# Side-chain swaps in a nanobody against a PemK/MazF toxin

The target, a type II toxin-antitoxin system PemK/MazF family toxin from Chloroflexota: MLERGDIVLARFPFTDRTGTKVRPVLILAEVPGPHRDFLVMFISSQLKQALAGINVILDTAHPAFLRTGLKTASVFKVAKVASLSESLIVGPIGQLDDEMFQVLIGRLVHLLQTGQLPTAD

The starting nanobody: EVKLVESGGGLVQPGGSLRLSCAASGSDRIPYFWGWYRQTPGKQRDLVADILGERNIYYGDSVKGRFTISRDNTKNTVYLQMNSLKPEDTAVYYCYGLLNPWDDYWGQGTQVTVSS

Backbone model:
């Protein structure tokens, strides 16, 4: 069963000319409805995408890194959220610790409520 | 250097069977995730089947019940057993593997032709 804070592999059925890719995403919530959809946050291994004030880097030195299954330092892209069908989710590879999960949720909620970056002050 | 090498393709009559293999070389690590895709000219690659770990298996609707994906971690190999083949299964079949969540690898492809 997929739970909030799970890190999962997701299928992306179309990319430009490289074909289908499978990449990790973070499960934020199950979306109520007739189909099982999940709200997810995108993750990237490209640390240059860590925008000051919003995105969060989880590096390999973090105590909870091994539980994630990510294998390399990664950026949680707080403003890159999507709804994915369960059929696009391959399965879990790990889990984010509760403290970090709440940090990410807090930043997303702040952005949605105010339209502004949460760590400016 | 990690390489994925497919084998087992060929020409077969309708109703026949083939077994595709894909072996990973150049790494001591076993892929977390394997997939089989196929492509016909002018179309994007279609997911045929994939496997995460030992138990998390998916089949595309058009092959479910006829194809079986399996893996042998001692040989660093994934298999696709293809039964009850149809002309519609004619395609180039590609192996896909992930040694870590960020590095994906593709094989060169093997042709499967089912004569009508």
């Amino acid at each position: 069963m997929l739970e909030r804070g799970d890190i999962v592999l997701a299928r992306f059925p179309f990319t430009d000319r490289t074909g289908t890719k499978v990449r990790p995403v973070l499960i934020l919530a199950e979306v109520p409805g007739p189909h099982r959809d999940f709200l997810v946050m995108f993750i990237s291994s490209q640390l240059k995408q860590a925008l000051a004030g919003i995105n969060v880097i989880l590096d390999t030195a973090h105590p909870a890194f091994l539980r994630t299954g990510l294998k390399t330092a990664s950026v949680f892209k707080v403003a890159k959220v999507a709804s994915l069908s369960e059929s696009l989710i391959v399965g879990p590879i790990g889990q984010l610790d509760d403290e970090m999960f709440q940090v990410l949720i807090g930043r997303l909620v702040h952005l949605l409520q105010t339209g502004q970056l949460p760590t400016a002050d | 250097e990690v390489k994925l090498v497919e084998s087992g393709g060929g020409l077969v009559q309708p109703g026949g069977s083939l077994r595709l293999s894909c072996a990973a070389s150049g790494s001591d690590r076993i892929p977390y995730f394997w997939g089989w895709y196929r492509q016909t000219p002018g179309k994007q690659r279609d997911l045929v089947a994939d496997i995460l770990g030992e138990r998390n298996i998916y089949y595309g609707d058009s092959v479910k019940g006829r194809f079986t994906i399996s893996r042998d971690n001692t040989k660093n190999t994934v298999y696709l057993q293809m039964n009850s083949l149809k002309p519609e299964d004619t395609a180039v079949y590609y192996c896909y593997g992930l040694l870590n969540p960020w590095d994906d690898y593709w094989g060169q492809g093997t042709q499967v032709t089912v004569s009508s």

The site spans target strands carrying Leu9, Arg11, Val22 to Pro24 and Val90 to Ile93, and loops carrying Thr20, Ser45 and Leu70 to Thr72. All structures and outcomes here are computational estimates, and none has been measured.

Every swap is in the binder, and each candidate is compared with the current lead, initially the starting nanobody. Numbering is sequential along each chain and follows no antibody scheme.

## 1. Positions 32 and 58

Problem: What follows from Tyr32 to Lys in CDR1 with Tyr58 to Leu in CDR2?

Solution: The pair is predicted to be very harmful. Tyr32 rests against the target's Lys71 and Tyr58 against its Arg11, but the candidate has no reliable pose. Charge repulsion between the lysines is one possible cause.

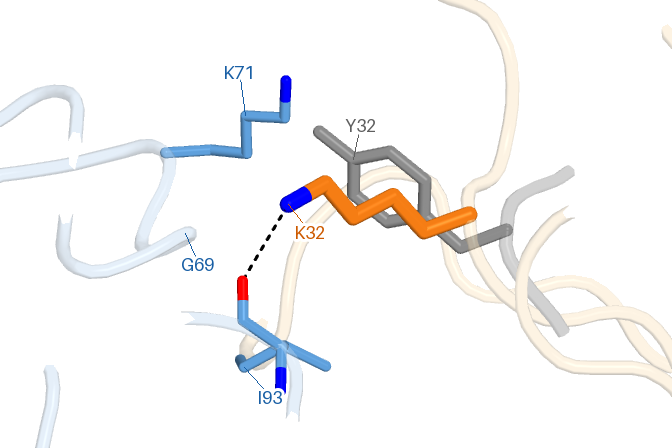
Tyr32 to Lys near target Lys71 and Ile93, with the old side chain gray, the new one orange and target residues blue. Dashes in these pictures mark polar contacts in a single prediction; a bond that most other predictions lack is treated as absent in the text.

## 2. Positions 56 and 98

Problem: How does Asn56 to Arg in CDR2 fare with Leu98 to Ala in CDR3?

Solution: This is a far poorer predicted binder, with no dependable placement. Asn56 only grazes target residues Val90 to Pro92, while Leu98 covers the target's Leu9. Alanine may leave that hydrophobic surface exposed, though arginine could also be responsible.

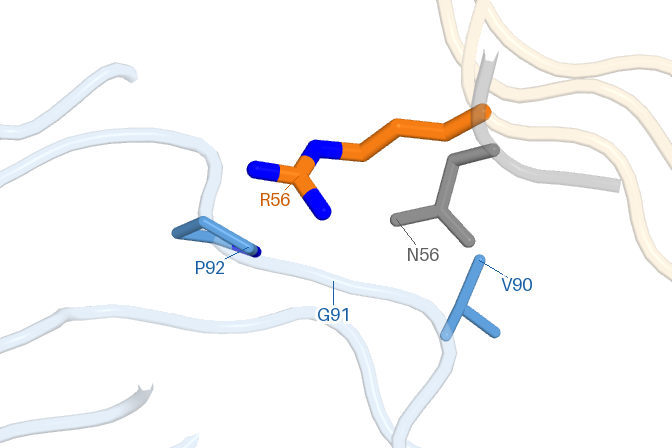
Asn56 to Arg beside target Val90, Gly91 and Pro92.

## 3. Positions 33 and 101

Problem: What happens with Phe33 to Tyr in CDR1 and Pro101 to Ser in CDR3?

Solution: The swaps are predicted to be harmless, but bring no clear gain, so the lead stays. Tyr33 keeps phenylalanine's contacts with the target's Leu9, Val22 and Val90. Ser101 still meets target Pro24, and trades proline's packing on target Leu70 and Lys71 for a hydrogen bond to the Lys71 backbone, perhaps an even exchange.

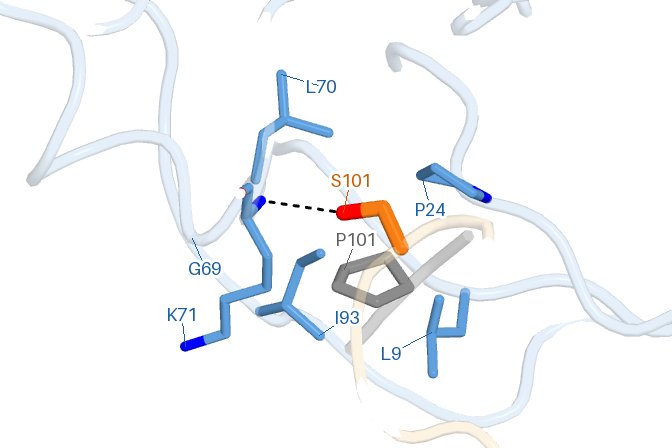
Pro101 to Ser near target Pro24, Leu70 and Lys71.

## 4. Positions 96 and 102

Problem: What do Tyr96 to Lys and Trp102 to Leu, both in CDR3, do?

Solution: Together they are predicted to be severely harmful, leaving no trustworthy pose. Tyr96 lies against the target's Val22 and hydrogen-bonds to its backbone. Trp102 nestles among target Arg23, Pro24, Ile43, Ser44, Ser45 and Thr72, and hydrogen-bonds to the target's Leu70 backbone. Losing either broad ring could explain the result.

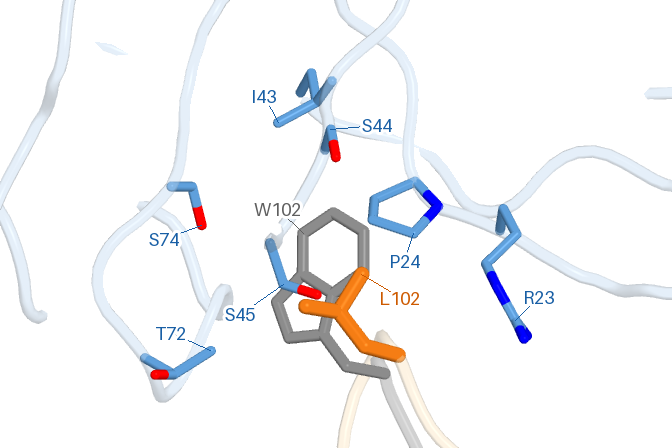
Trp102 to Leu, overlaid on the earlier pose, among target Pro24, Ile43 and Thr72.

## 5. Positions 52 and 56

Problem: How do Leu52 to Val and Asn56 to Phe compare with the current lead?

Solution: They make a much poorer predicted binder, whose position is unresolved. Leu52 in CDR2 fits against the target's Leu9, Val90, Gly91 and Ile93. Valine may be too short to fill this hydrophobic patch, although the effect of Phe56 cannot be separated.

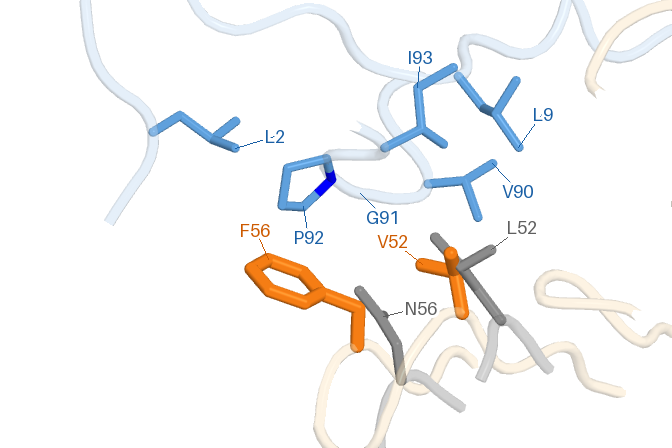
Leu52 to Val and Asn56 to Phe near target Leu9, Val90 and Pro92.

## 6. Positions 52 and 101

Problem: What comes of Leu52 to Ile with Pro101 to Leu?

Solution: The prediction is strongly harmful, with no convincing complex. Isoleucine matches leucine's size but branches nearer the backbone, which may spoil the fit by the target's Leu9. Leu101 might also crowd the space proline occupies beside target Pro24, Leu70 and Lys71.

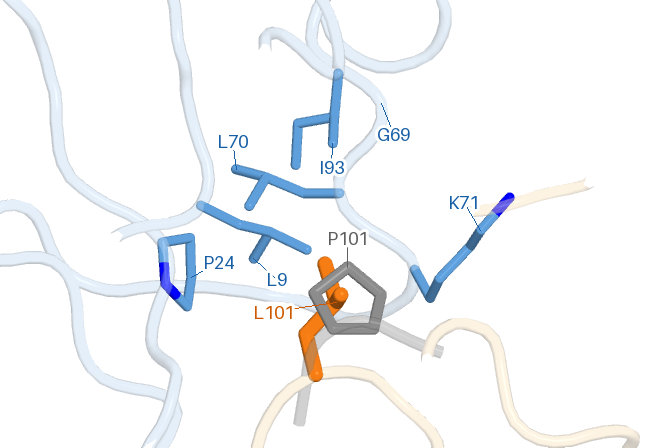
Pro101 to Leu near target Pro24, Leu70 and Lys71.

## 7. Positions 33 and 102

Problem: What results from Phe33 to Tyr with Trp102 to Phe?

Solution: This candidate is a better predicted binder and becomes the current lead. Tyr33 preserves the old ring's contacts. Phe102 loses tryptophan's hydrogen bond and its packing on the target's Arg23, but stays against target Pro24, Ile43, Ser44, Ser45 and Thr72 and now leans on Leu70. A smaller aromatic ring may sit more comfortably here, though neither swap is tested alone.

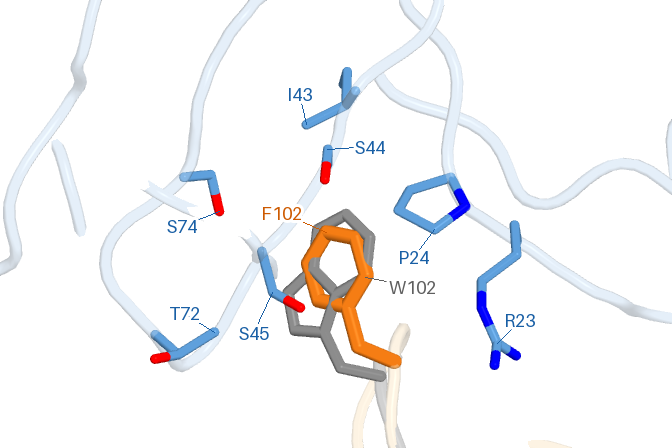
Trp102 to Phe among target Pro24, Ile43, Ser45 and Thr72.

## 8. Positions 33, 58 and 102

Problem: How do Tyr33 to Val, Tyr58 to Trp and Phe102 to Met perform?

Solution: The trio is predicted to be very harmful, and no pose is credible. It removes the ring over the target's Leu9, Val22 and Val90 and the ring beside its Pro24 and Ile43, plausibly hollowing out both contacts. Trp58 adds bulk where tyrosine only brushes target Arg11.

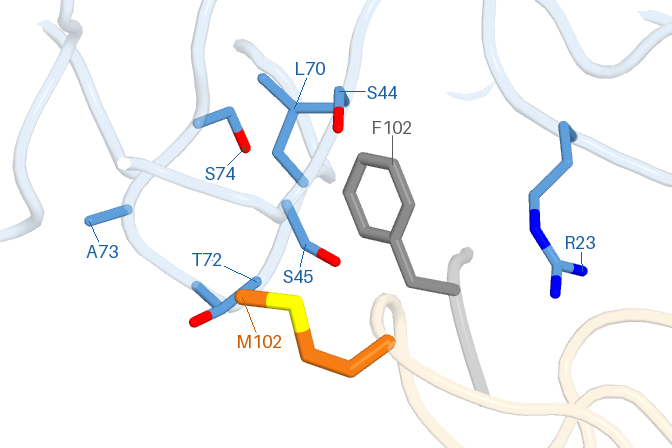
Phe102 to Met, overlaid on the earlier pose, near target Ser45, Leu70 and Thr72.

## 9. Positions 50 and 102

Problem: What is the effect of Asp50 to Leu in CDR2 with Phe102 to Leu?

Solution: A far poorer predicted binder results, without a settled pose. Asp50 forms a salt bridge with the target's Arg11, which uncharged leucine cannot replace. Leu102 also lacks the flat face that phenylalanine presents to the pocket around target Ile43.

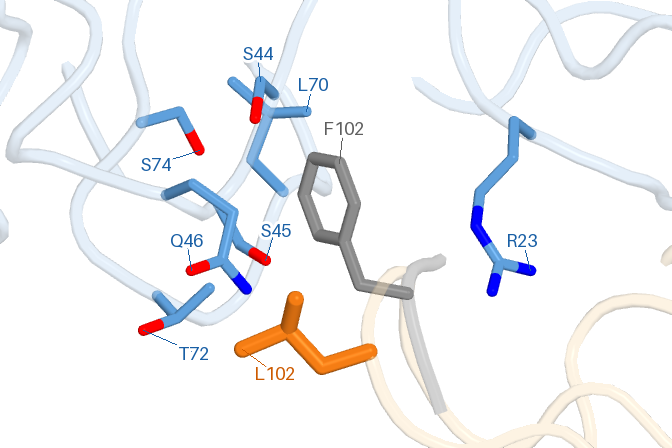
Phe102 to Leu, overlaid on the earlier pose, near target Arg23, Ser45 and Leu70.

## 10. Positions 52 and 102

Problem: What happens when Leu52 to Val accompanies Phe102 to Leu?

Solution: This too is predicted to be severely harmful, with no reliable placement. Both side chains stay hydrophobic but shrink, one by the target's Val90 and the other by its Pro24. Shape probably matters as well as hydrophobicity.

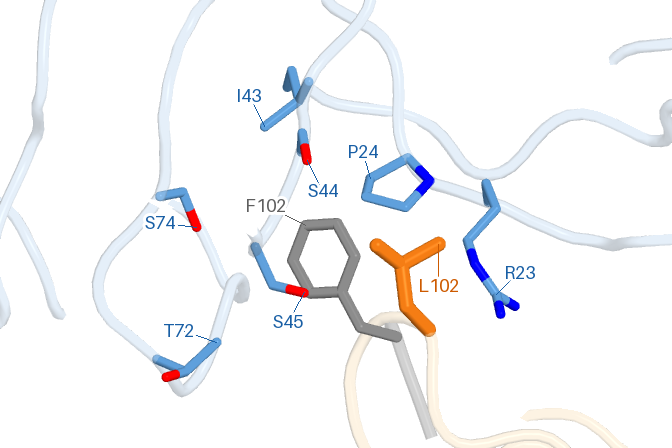
Phe102 to Leu, overlaid on the earlier pose, among target Pro24, Ile43 and Thr72.

## 11. Positions 96 and 98

Problem: How does CDR3 respond to Tyr96 to Arg and Leu98 to Arg?

Solution: The candidate is a much poorer predicted binder and cannot be placed with confidence. In the current lead, both residues touch the target's Val22, and Leu98 also covers its Leu9. Burying positive charges on this nonpolar surface, near target Arg23, is probably costly.

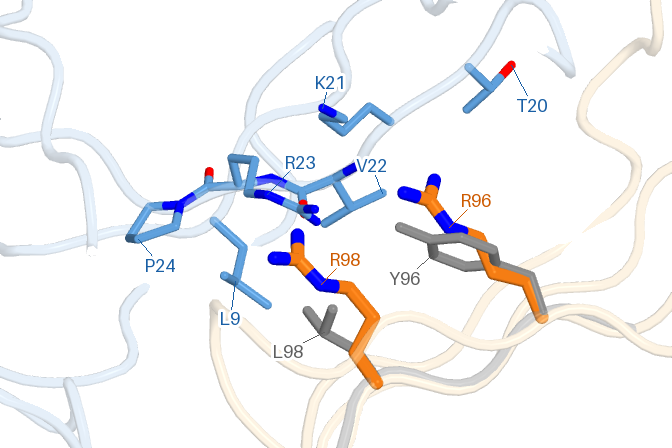
Tyr96 to Arg and Leu98 to Arg, overlaid on the earlier pose, near target Leu9, Val22 and Arg23.

## 12. Positions 52 and 104

Problem: What follows from Leu52 to Ile with Asp104 to Ala in CDR3?

Solution: These swaps are predicted to be very harmful, giving no dependable pose. Alanine removes the salt bridge from Asp104 to the target's Arg23, while isoleucine changes the shape facing its Leu9 and Val90. Ile52 also appears in candidate 6, so the lost charge may not be the cause.

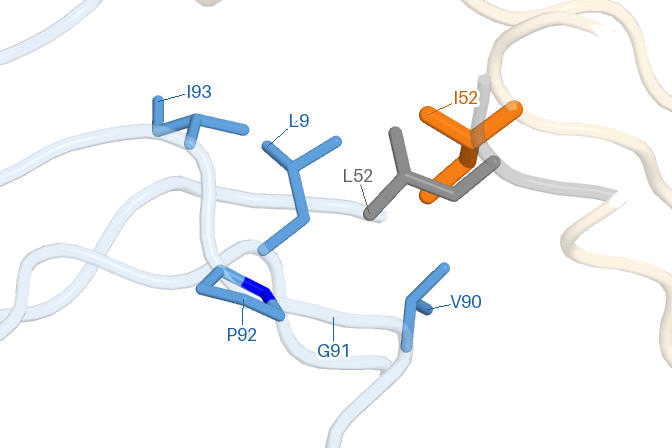
Leu52 to Ile against target Leu9, Val90 and Ile93.

## 13. Positions 56 and 101

Problem: What do Asn56 to Tyr and Pro101 to Ala do?

Solution: The pair is predicted to be helpful, and this candidate becomes the current lead. Asn56, which in the previous lead hydrogen-bonds to the target's Val90 backbone, gives way to a ring lying on target Gly91 and Pro92. Such flat surfaces often suit aromatics. Ala101 keeps target Pro24 and Leu70 but releases Lys71 and Ile93. Meanwhile Phe102 gains packing on target Arg23, and Leu98 loses target Val22. Either swap could supply the improvement.

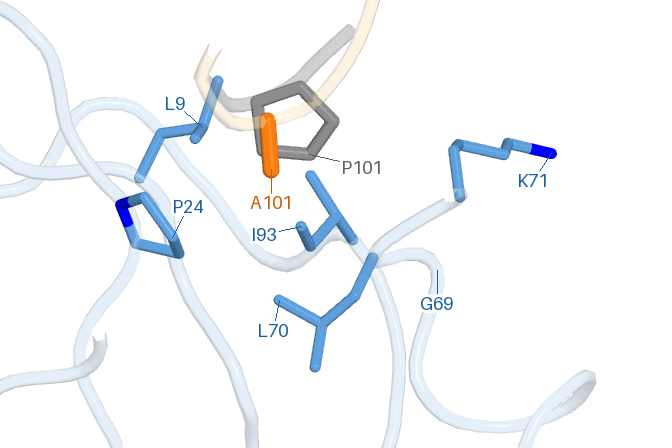
Pro101 to Ala near target Pro24, Leu70 and Lys71.

## 14. Positions 33 and 58

Problem: How does Tyr33 to Phe fare with Tyr58 to Lys?

Solution: It is a poorer predicted binder, so the lead stays. Phe33 touches the same target residues as tyrosine: Leu9, Val22 and Val90. Lys58 still lies against the target's Arg11 and adds a hydrogen bond to its Ser87 backbone, while Tyr32 picks up target Lys71. The new positive charge beside Arg11 may cost something, but so may the missing hydroxyl at 33.

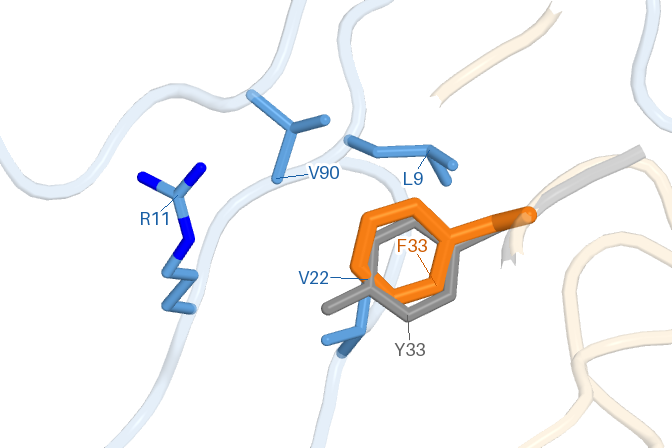
Tyr33 to Phe near target Leu9, Arg11, Val22 and Val90.

## 15. Positions 52, 56 and 98

Problem: What results from Leu52 to Tyr, Tyr56 to Phe and Leu98 to Trp?

Solution: The combination is predicted to be strongly harmful, with no trustworthy complex. Both leucines abut the target's Leu9, and larger rings may overfill that space. Phe56 only drops a hydroxyl from the ring facing target Gly91 and Pro92, but its share is unknown.

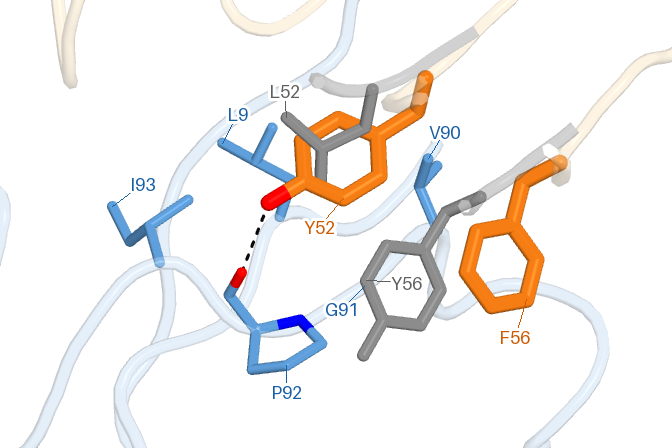
Leu52 to Tyr and Tyr56 to Phe near target Leu9, Gly91 and Pro92.

## 16. Positions 28, 31 and 32

Problem: How does CDR1 respond to Asp28 to Thr, Pro31 to Met and Tyr32 to Leu?

Solution: This is a better predicted binder, and it becomes the current lead. Tyr32 only skims the target's Leu9, Gly69 and Ile93, whereas Leu32 settles against Leu9 and Ile93, plausibly a closer hydrophobic fit. Positions 28 and 31 make no lasting contact before or after, but could contribute by reshaping the loop. The gain comes despite lost packing of Ala101 on target Leu70 and Phe102 on target Arg23.

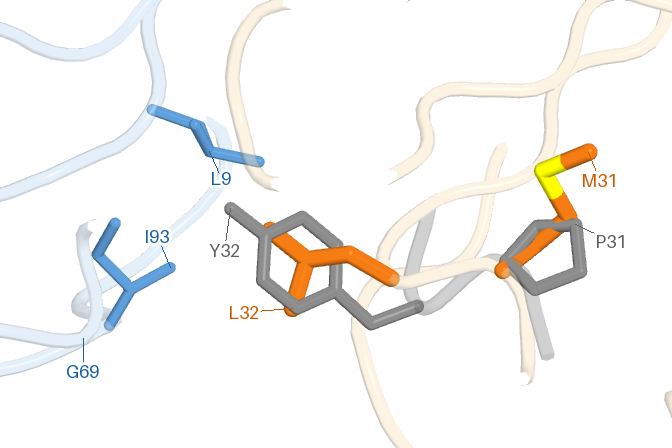
Tyr32 to Leu and Pro31 to Met, with target Leu9, Gly69 and Ile93.

## 17. Positions 53 and 55

Problem: What happens with Gly53 to Ser and Arg55 to Ser in CDR2?

Solution: They are predicted to be harmless, with no clear benefit, and are not kept. Neither position holds a steady contact before or after, which probably explains the tolerance. Leu52 loses its contact with the target's Leu9 at no evident cost.

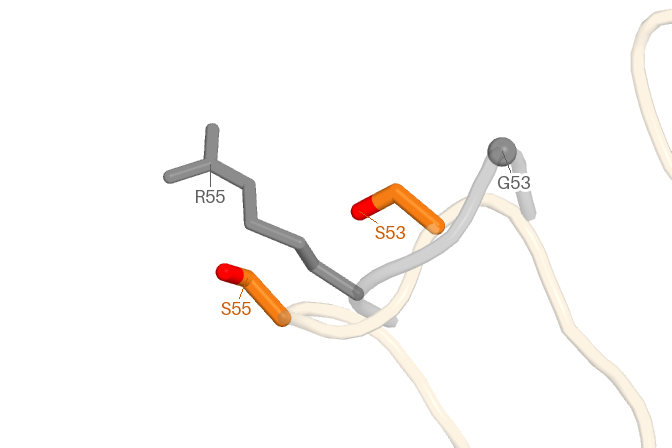
Gly53 to Ser and Arg55 to Ser, with no target residue near enough to draw.

## 18. Positions 29, 53 and 58

Problem: What comes of Arg29 to Ser in CDR1, Gly53 to Ser and Tyr58 to Lys?

Solution: The set is predicted to be about neutral, and the lead stays. Positions 29 and 53 make no persistent contact. Replacing a tyrosine that only grazes the target's Arg11, Lys58 puts a like charge nearby but hydrogen-bonds to the target's Ser87 backbone, effects that may cancel. Framework Arg45 gains target Thr18, while Leu52 loses target Leu9. Lys58 can therefore be tolerated, which cautions against blaming it alone in candidate 14.

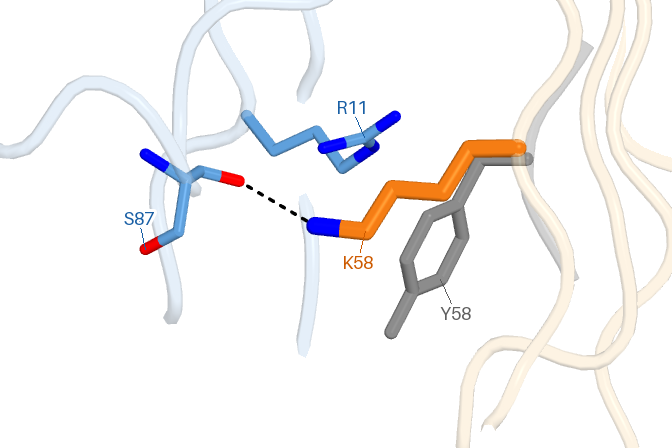
Tyr58 to Lys beside target Arg11 and Ser87.

## What the target wants

Candidate 16 is the best overall and a far better predicted binder than the start, with a confidently modelled interface. It carries Asp28 to Thr, Pro31 to Met, Tyr32 to Leu, Phe33 to Tyr, Asn56 to Tyr, Pro101 to Ala and Trp102 to Phe.

Its sequence: EVKLVESGGGLVQPGGSLRLSCAASGSTRIMLYWGWYRQTPGKQRDLVADILGERYIYYGDSVKGRFTISRDNTKNTVYLQMNSLKPEDTAVYYCYGLLNAFDDYWGQGTQVTVSS

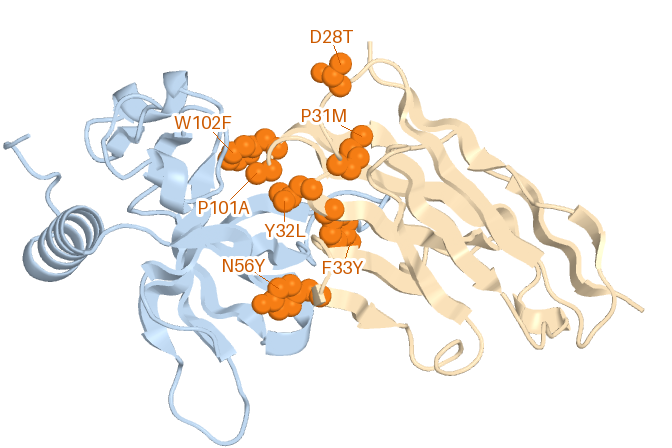
The final complex, with the target pale blue, the binder pale orange and side chains that differ from the start as orange spheres.

The predictions favor close hydrophobic cover of the target's Leu9, Val22, Val90 and Ile93, supplied by Leu32, Tyr33, Leu52 and Leu98. Tyr56 lies over target Gly91 and Pro92, and Tyr96 meets target Val22 and its backbone. They also favor a compact residue at 101 and an aromatic at 102. In the final model, Phe102 fills the pocket around target Pro24 and Ile43 and hydrogen-bonds through its backbone to target Arg23.

Asp50 and Asp104 pair with the target's Arg11 and Arg23 and appear worth keeping. Framework Tyr37 and Leu47, against target Thr20 and Arg11, and Asn100, against target Lys71, complete the interface but are never varied.

The predictions disfavor replacing Leu52 or Leu98, removing the ring at 33 or 102, and placing positive charges at 32, 96 or 98. Because every candidate combines swaps, these preferences for individual positions remain inferences.